The target is a DUF3168 domain-containing protein from Actinomycetes.

Target sequence: MSTAAVPLLTAIFARLSGSAALQARGVRVYDEVPETAVTPYVTLGDPSELPSDQHDAQGLDVDLDLHVWSRYRGYKEAAEIVALLHAELDRKPLPVDGFTNVSIAAGGARYMRDPDPELRHGVAPFRVWLTVDSTP

Starting binder sequence: MSRRTRRLLEFARELEREFRESPYPYELYRLYFYVRFFRRNFSPKRFRRILRLLRAYYKFYRGNPEFIRDFRRRFGRLLEKYLGIDPDEFFRR

Co-folded model of the target and the binder:
């Protein structure tokens, strides 16, 4: 069974890193955050993949959370960045190497405090559906 | 690699396992991320930061008895097993 984790994360990283809207806000996107990272930034969570029954093709159902870290007082900055993540990804075409019929949908947002009193944490869940490209 | 370093890395590996099984994936995400970073980038300073973070999360969620019960059970057990640290004393600080 093919796995989607690496090509999916690669596609999402490229889409978000190339976003003019995120760049305009100085938002960095990381799959591994350096110790010196400056807020605001986005981290890619770990994908969780499950096979999805399909009639004549192998599908994958993937859950992936994107995490927003902000030091703006209150949730305004985190929420605005989540909205940008939704705008870049929700129901947008997303080519993923080795897969077809790729769809991605936003699953809302969650905001919370952190033991660091200056941090604000936003979570943007996404669900991704992909079909394994069976062309030899 | 020294025996002490190996034991600290085993502790970190078990922390990561317990985080993946926790019912609080969002609440603990920053601690989880730092434990993964430490496993790849060992230093005694980073290990001490993990211990400080464990105390910080315990203190921060002290008003949530369900969270604290689960957190103490999972991570207090590992403190005792791998580090010989009394969880009651550790979290009292």
């Amino acid at each position: 069974m093919s796995t989607a984790a690496v090509p999916l994360l690669t596609a999402i990283f490229a889409r978000l890193s190339g976003s003019a809207a995120l760049q305009a806000r100085g938002v960095r996107v990381y799959d591994e955050v350096p110790e010196t990272a400056v807020t605001p930034y986005v981290t890619l969570g770990d994908p969780s993949e499950l096979p999805s029954d399909q009639h004549d093709a192998q599908g994958l159902d993937v859950d992936l959370d994107l995490h927003v870290w902000s030091r703006y007082r209150g949730y305004k900055e985190a929420a605005e960045i989540v909205a940008l993540l939704h705008a870049e990804l929700d129901r947008k075409p997303l080519p993923v190497d080795g897969f077809t019929n790729v769809s991605i949908a936003a699953g809302g947002a969650r905001y919370m405090r952190d033991p660091d009193p200056e941090l604000r944490h936003g979570v943007a869940p996404f669900r991704v559906w992909l079909t394994v490209d069976s062309t030899p | 690699m020294s025996r002490r370093t190996r034991r600290l890395l085993e502790f970190a590996r078990e922390l990561e396992r317990e985080f993946r099984e926790s019912p609080y994936p969002y609440e603990l995400y920053r601690l989880y991320f730092y434990v993964r970073f430490f496993r790849r980038n060992f230093s005694p300073k980073r290990f001490r930061r993990i211990l400080r973070l464990l105390r910080a999360y315990y203190k921060f969620y002290r008003g949530n008895p369900e969270f604290i019960r689960d957190f103490r059970r999972r991570f207090g057990r590992l403190l005792e097993k791998y580090l010989g640290i009394d969880p009651d004393e550790f979290f009292r600080r």

All structures and binding outcomes described here are computed, and none has been checked by experiment.

## Candidate 1: F60Y

The mutation F60Y makes predicted affinity fall sharply. In the baseline, Phe60 of the binder's third helix rests against the target loop residues Arg113, Asp114 and Pro115, whereas the tyrosine version cannot be placed reliably on the target. The added hydroxyl may be too bulky or too polar for this site.

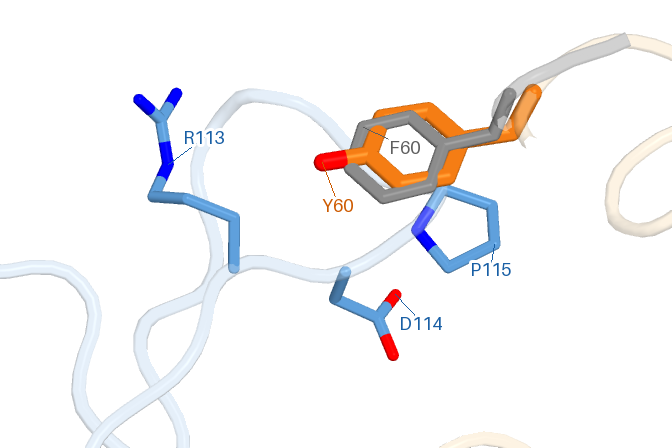
F60Y beside target Arg113, Asp114 and Pro115, with the old side chain gray, the new one orange and target residues blue. These views use one predicted model apiece and draw its polar contacts as dashes; the text follows the consensus of the predictions, so the two can differ.

## Candidate 2: N64D

With N64D, predicted affinity drops steeply, and no dependable complex emerges. Asn64 lies in a binder loop and has no consistent contact with the target, so the contacts do not explain the loss.

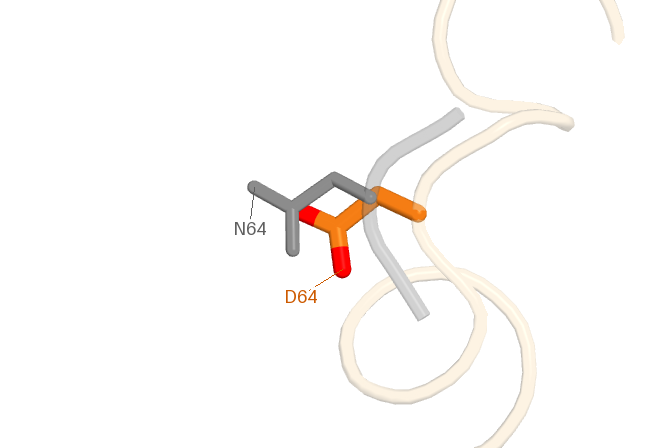
N64D, with no target residue near enough to be drawn.

## Candidate 3: Y32K

Y32K leaves predicted affinity essentially unchanged, and the baseline is kept. On the binder's second helix, the hydrogen bond from Tyr32 to target Asp46 becomes a lysine salt bridge, while binder Tyr29 gains a hydrogen bond to target Thr43. In this setting, the exchange appears to be an even one.

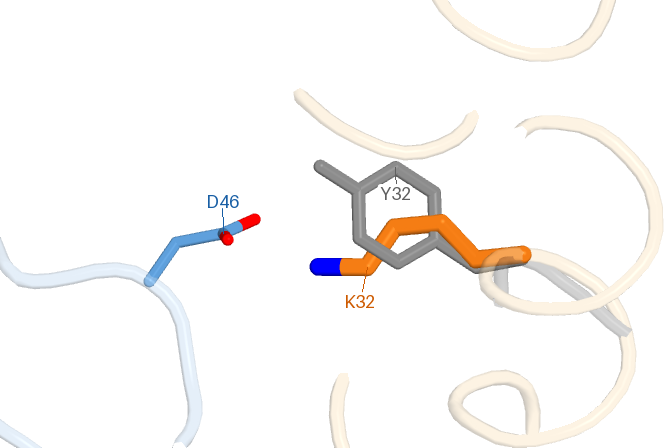
Y32K beside target Asp46.

## Candidate 4: E27L

A large fall in predicted affinity follows E27L. Glu27, on the second helix, forms a salt bridge with Arg110 on a target strand. Leucine has no charge with which to replace it, which may be why the binding mode becomes uncertain.

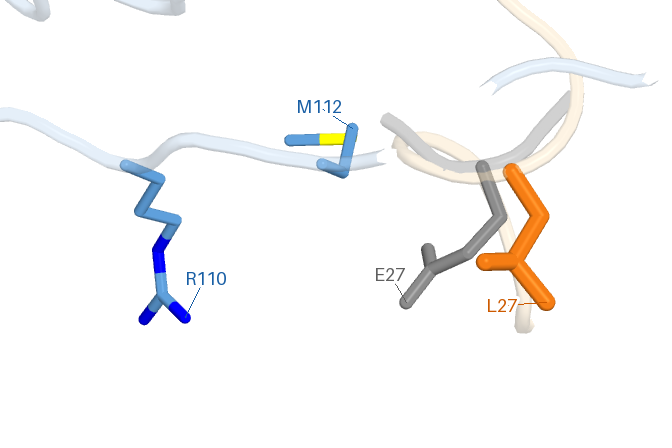
E27L beside target Arg110 and Met112.

## Candidate 5: Y34I

Predicted affinity rises with Y34I, which becomes the baseline. Tyr34 on the second helix only grazes target Glu35, and isoleucine makes no persistent target contact. The gain may be indirect, perhaps arising from packing within the binder.

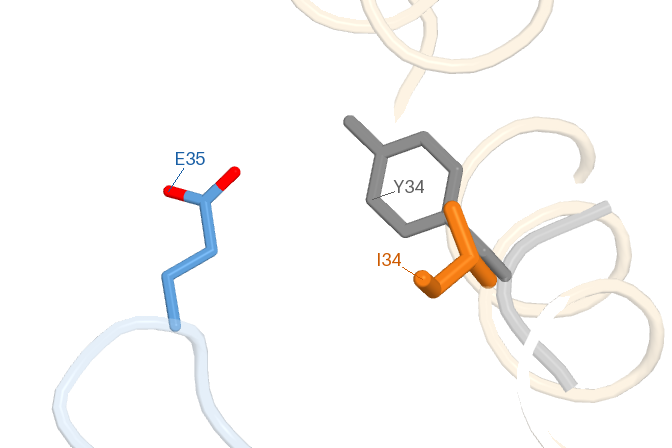
Y34I beside target Glu35.

## Candidate 6: A56G

A56G lowers predicted affinity greatly. Ala56, on the third helix, just brushes target Pro115, yet without its methyl group the complex is no longer modelled with confidence. Glycine is flexible and a poor helix former, so it may loosen the segment that presents binder Tyr57 and Phe60.

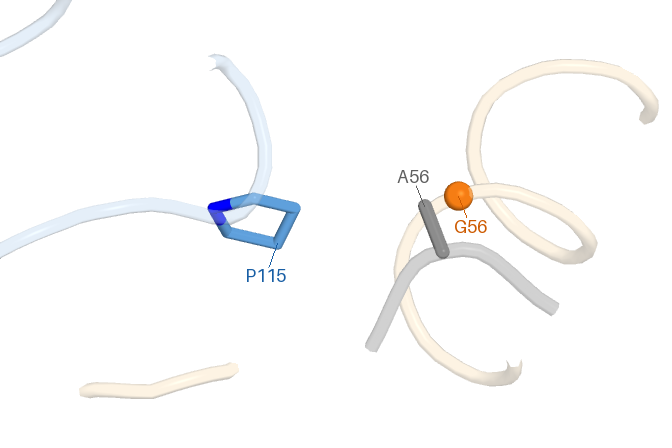
A56G beside target Pro115.

## Candidate 7: Y26M

When Y26M is introduced, predicted affinity falls a long way. Tyr26 on the second helix lies across the target's strands, touching Asp65, Arg110, Met112 and Val123. Methionine keeps these contacts except that with Asp65, and a new hydrogen bond from binder Tyr29 to the backbone of target Leu44 does not compensate. A broad ring with a polar tip probably suits this partly charged, partly nonpolar surface better than a flexible chain.

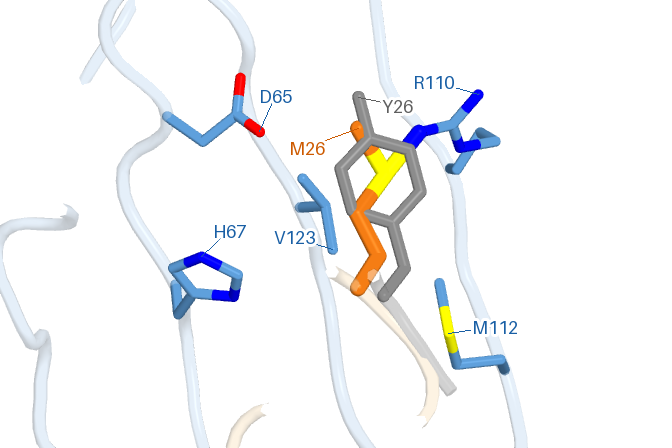
Y26M among target Asp65, His67, Arg110, Met112 and Val123.

## Candidate 8: F37M

For F37M, predicted affinity falls markedly. Phe37 on the second helix leans against Glu32 and Glu35 in a target loop, but methionine finds no lasting contact. Binder Phe33 also loses touch with target Trp69, suggesting that the ring at position 37 helps to seat the neighbouring turn of helix.

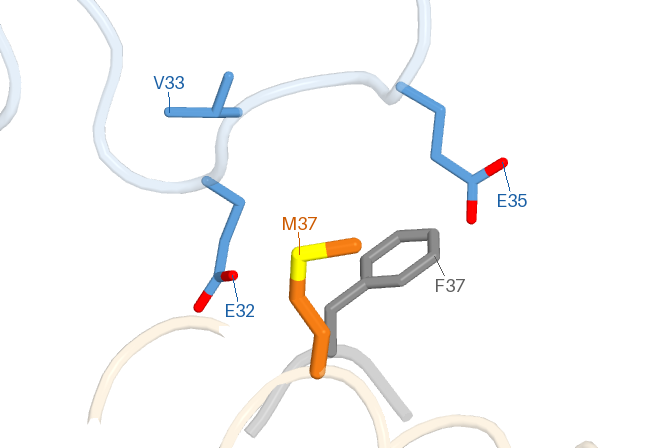
F37M beside target Glu32, Val33 and Glu35.

## Candidate 9: F60R

F60R brings a steep fall in predicted affinity. The phenyl ring's packing against target Arg113, Asp114 and Pro115 gives way to an unresolved binding mode. Arginine could in principle pair with Asp114, but it would also sit near the like charge of Arg113. Together with the tyrosine result, this suggests a preference for a wholly nonpolar ring.

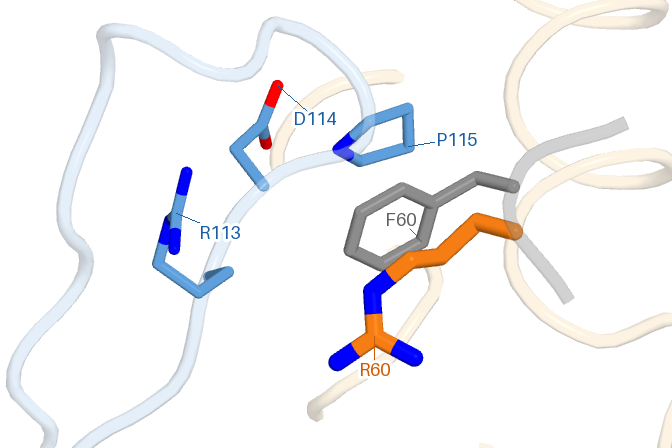
F60R beside target Arg113, Asp114 and Pro115.

## Candidate 10: Y29E

Y29E makes predicted affinity rise and joins Y34I in the baseline. Tyr29 on the second helix touches target Thr43 and His67, whereas glutamate lies against His67 and Trp69. Binder Tyr32 also gains packing against target Asp46, as does binder Phe37 against target Pro34. No salt bridge appears, so the benefit may come from a slimmer side chain letting the helix settle while still reaching the target's rings.

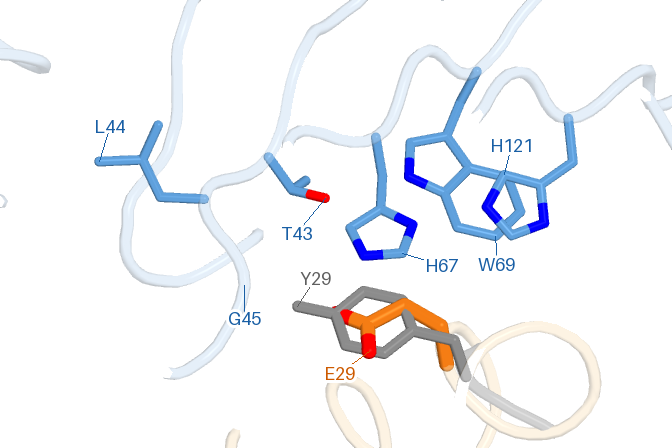
Y29E among target Thr43, Leu44, Gly45, His67, Trp69 and His121.

## Candidate 11: F37W

Predicted affinity falls with F37W. Tryptophan retains the contacts that Phe37 now makes with target Pro34 and Glu35, and adds Glu32. Wider coverage is therefore no guarantee of improvement, and the larger ring may fit this loop less comfortably.

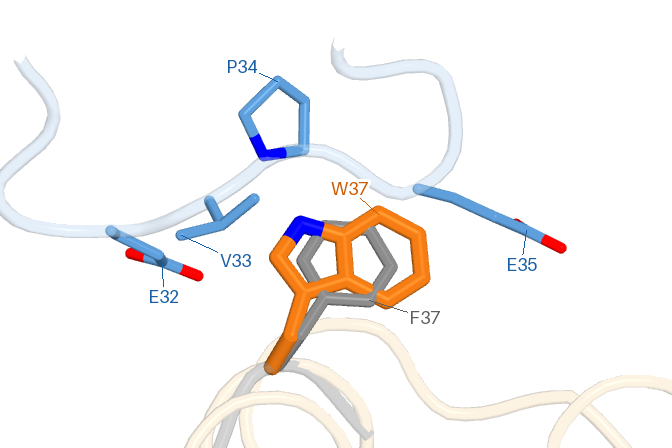
F37W beside target Glu32, Val33, Pro34 and Glu35.

## Candidate 12: E27D

With E27D, predicted affinity falls heavily, and the binder's placement becomes doubtful. Aspartate preserves the charge of Glu27 but is shorter by a methylene group. Since leucine also fares badly, the salt bridge to target Arg110 seems to need both charge and reach.

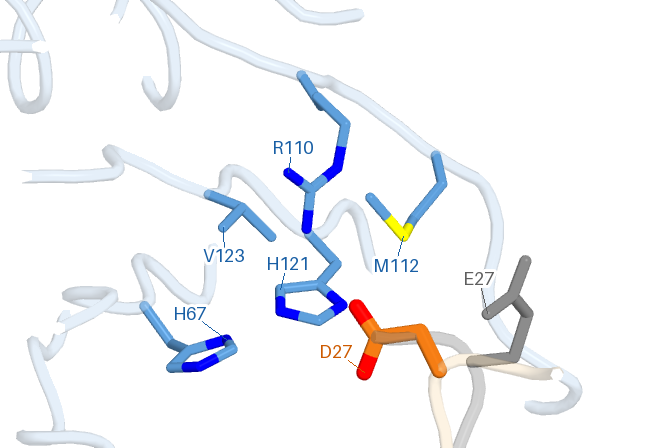
E27D with target His67, Arg110, Met112, His121 and Val123.

## Candidate 13: F37L

F37L reduces predicted affinity. Leucine touches target Glu32 in place of Pro34 and Glu35. Binder Arg46 also stops packing against Glu35, although binder Tyr26 gains a hydrogen bond to target Asp65. Methionine, tryptophan and leucine all trail phenylalanine, which points to a need for its particular size and flat shape.

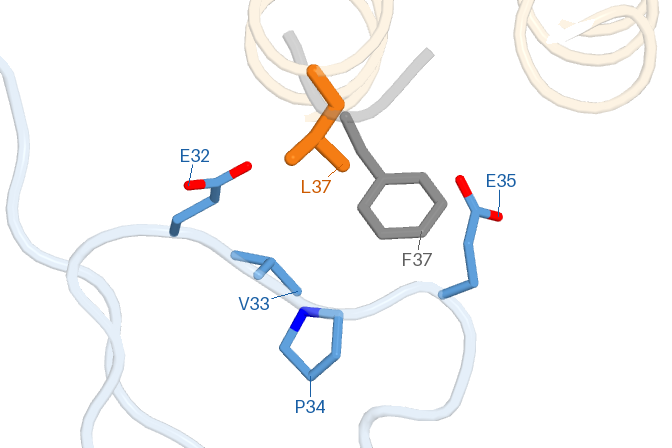
F37L beside target Glu32, Val33, Pro34 and Glu35.

## Candidate 14: R40P

The mutation R40P causes a large drop in predicted affinity. Arg40 on the second helix lies against target Glu32 and forms a salt bridge with it, whereas proline has no stable target contact. Elsewhere, binder Tyr26, Phe33 and Phe37 lose target Asp65, Trp69 and Pro34 respectively, while binder Glu29 picks up target His121 and Phe33 picks up target Thr43. Proline cannot donate a backbone hydrogen bond, and a distorted helix could account for so wide a rearrangement.

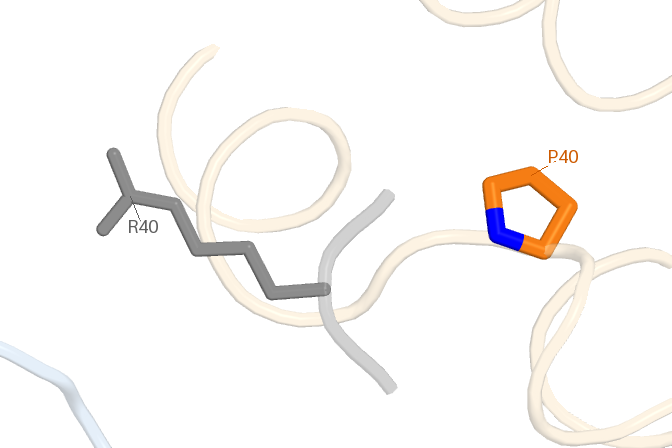
R40P, with the old binder laid onto the new pose and no target residue close enough to be drawn.

## Candidate 15: E29D

Predicted affinity falls sharply with E29D. Glu29 reaches target His67 and Trp69, but the aspartate version yields no trustworthy arrangement of the complex. Negative charge alone is evidently insufficient, and glutamate's extra length or greater helix propensity probably matters.

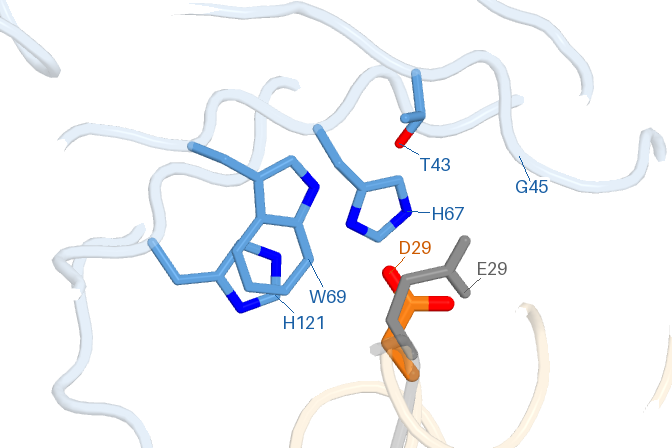
E29D among target Thr43, Gly45, His67, Trp69 and His121.

## Candidate 16: R46D

R46D sends predicted affinity far below the baseline. Arg46, on the binder's third helix, rests on target Glu35 and forms a salt bridge with it, whereas aspartate puts a negative charge next to that carboxylate. The likely repulsion is not offset by a new hydrogen bond from binder Tyr26 to target Asp65, or by new packing of binder Phe37 on target Val33.

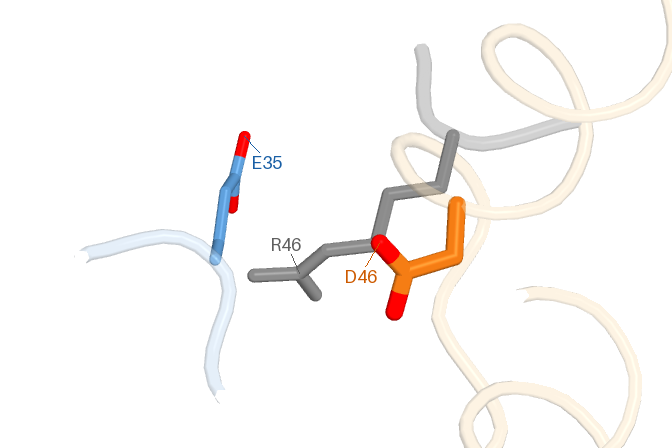
R46D beside target Glu35.

## Candidate 17: Y32K

On the baseline carrying Y34I and Y29E, Y32K raises predicted affinity, and it is carried forward. Tyrosine's hydrogen bond and packing with target Asp46 are replaced by a salt bridge. That bridge also forms in the starting design without benefit, so its value seems to depend on context. Glu29, a helical turn away in the binder, might help to position the lysine, although its role is not separated from that of Ile34.

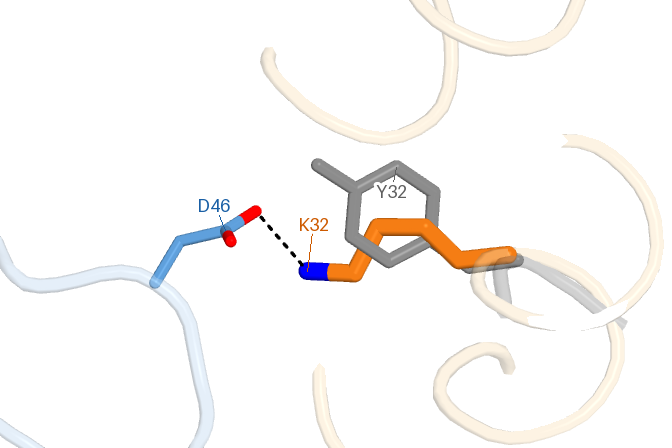
Y32K next to target Asp46.

## Candidate 18: R40M

Predicted affinity holds about level with R40M, and the baseline is retained. Arginine's salt bridge and packing with target Glu32 dwindle to a glancing methionine contact. This ion pair thus appears dispensable, which supports backbone disruption as the main cause of the loss with proline.

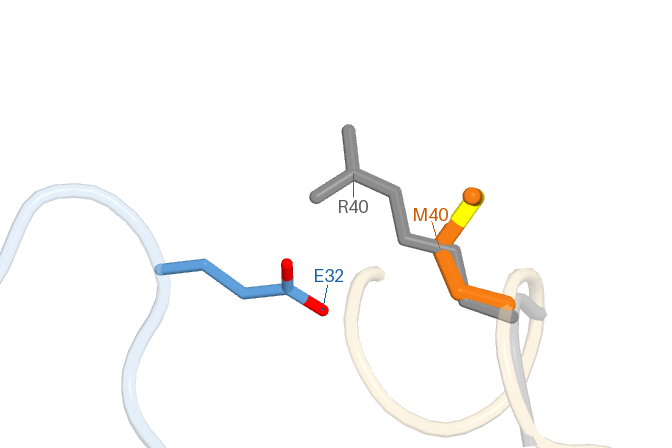
R40M beside target Glu32.

## What the predictions favor

The best design combines Y34I, Y29E and Y32K. Its interface is modelled with confidence, and its predicted affinity is far above that of the starting design.

Final binder sequence: MSRRTRRLLEFARELEREFRESPYPYELERLKFIVRFFRRNFSPKRFRRILRLLRAYYKFYRGNPEFIRDFRRRFGRLLEKYLGIDPDEFFRR

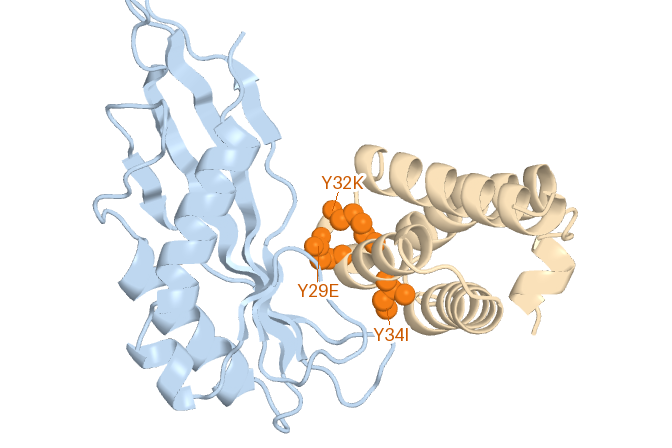
The final complex, with the target pale blue, the binder pale orange and the side chains that differ from the start as orange spheres.

The predictions favor a binder that lays well-fitted rings on the target's strands and loops: Tyr26 over target Asp65, Arg110, Met112 and Val123, Phe37 against target Pro34 and Glu35, and Phe60 against target Arg113 to Pro115. Binder Phe33, on target Val33 and Trp69, and binder Tyr57, on target Pro115, complete this packing, though neither is varied. Away from direct contact, the binder does better with isoleucine than tyrosine at 34, and with asparagine than aspartate at 64.

The target's acidic loops are best met by positive side chains, with binder Lys32 at Asp46 and binder Arg46 at Glu35. The untested binder residues Arg30 and Arg36 follow the same pattern at target Asp114 and Asp46, while position 40 also accepts methionine. Glutamate is favored at binder position 29, against target His67 and Trp69, and at position 27, although the latter's salt bridge to target Arg110 is not among the final model's main contacts.

The predictions disfavor shortening either glutamate, removing the charge at 27, resizing or replacing the rings at 26, 37 and 60, placing an acid beside target Glu35, and putting proline or glycine into the helices that carry the interface.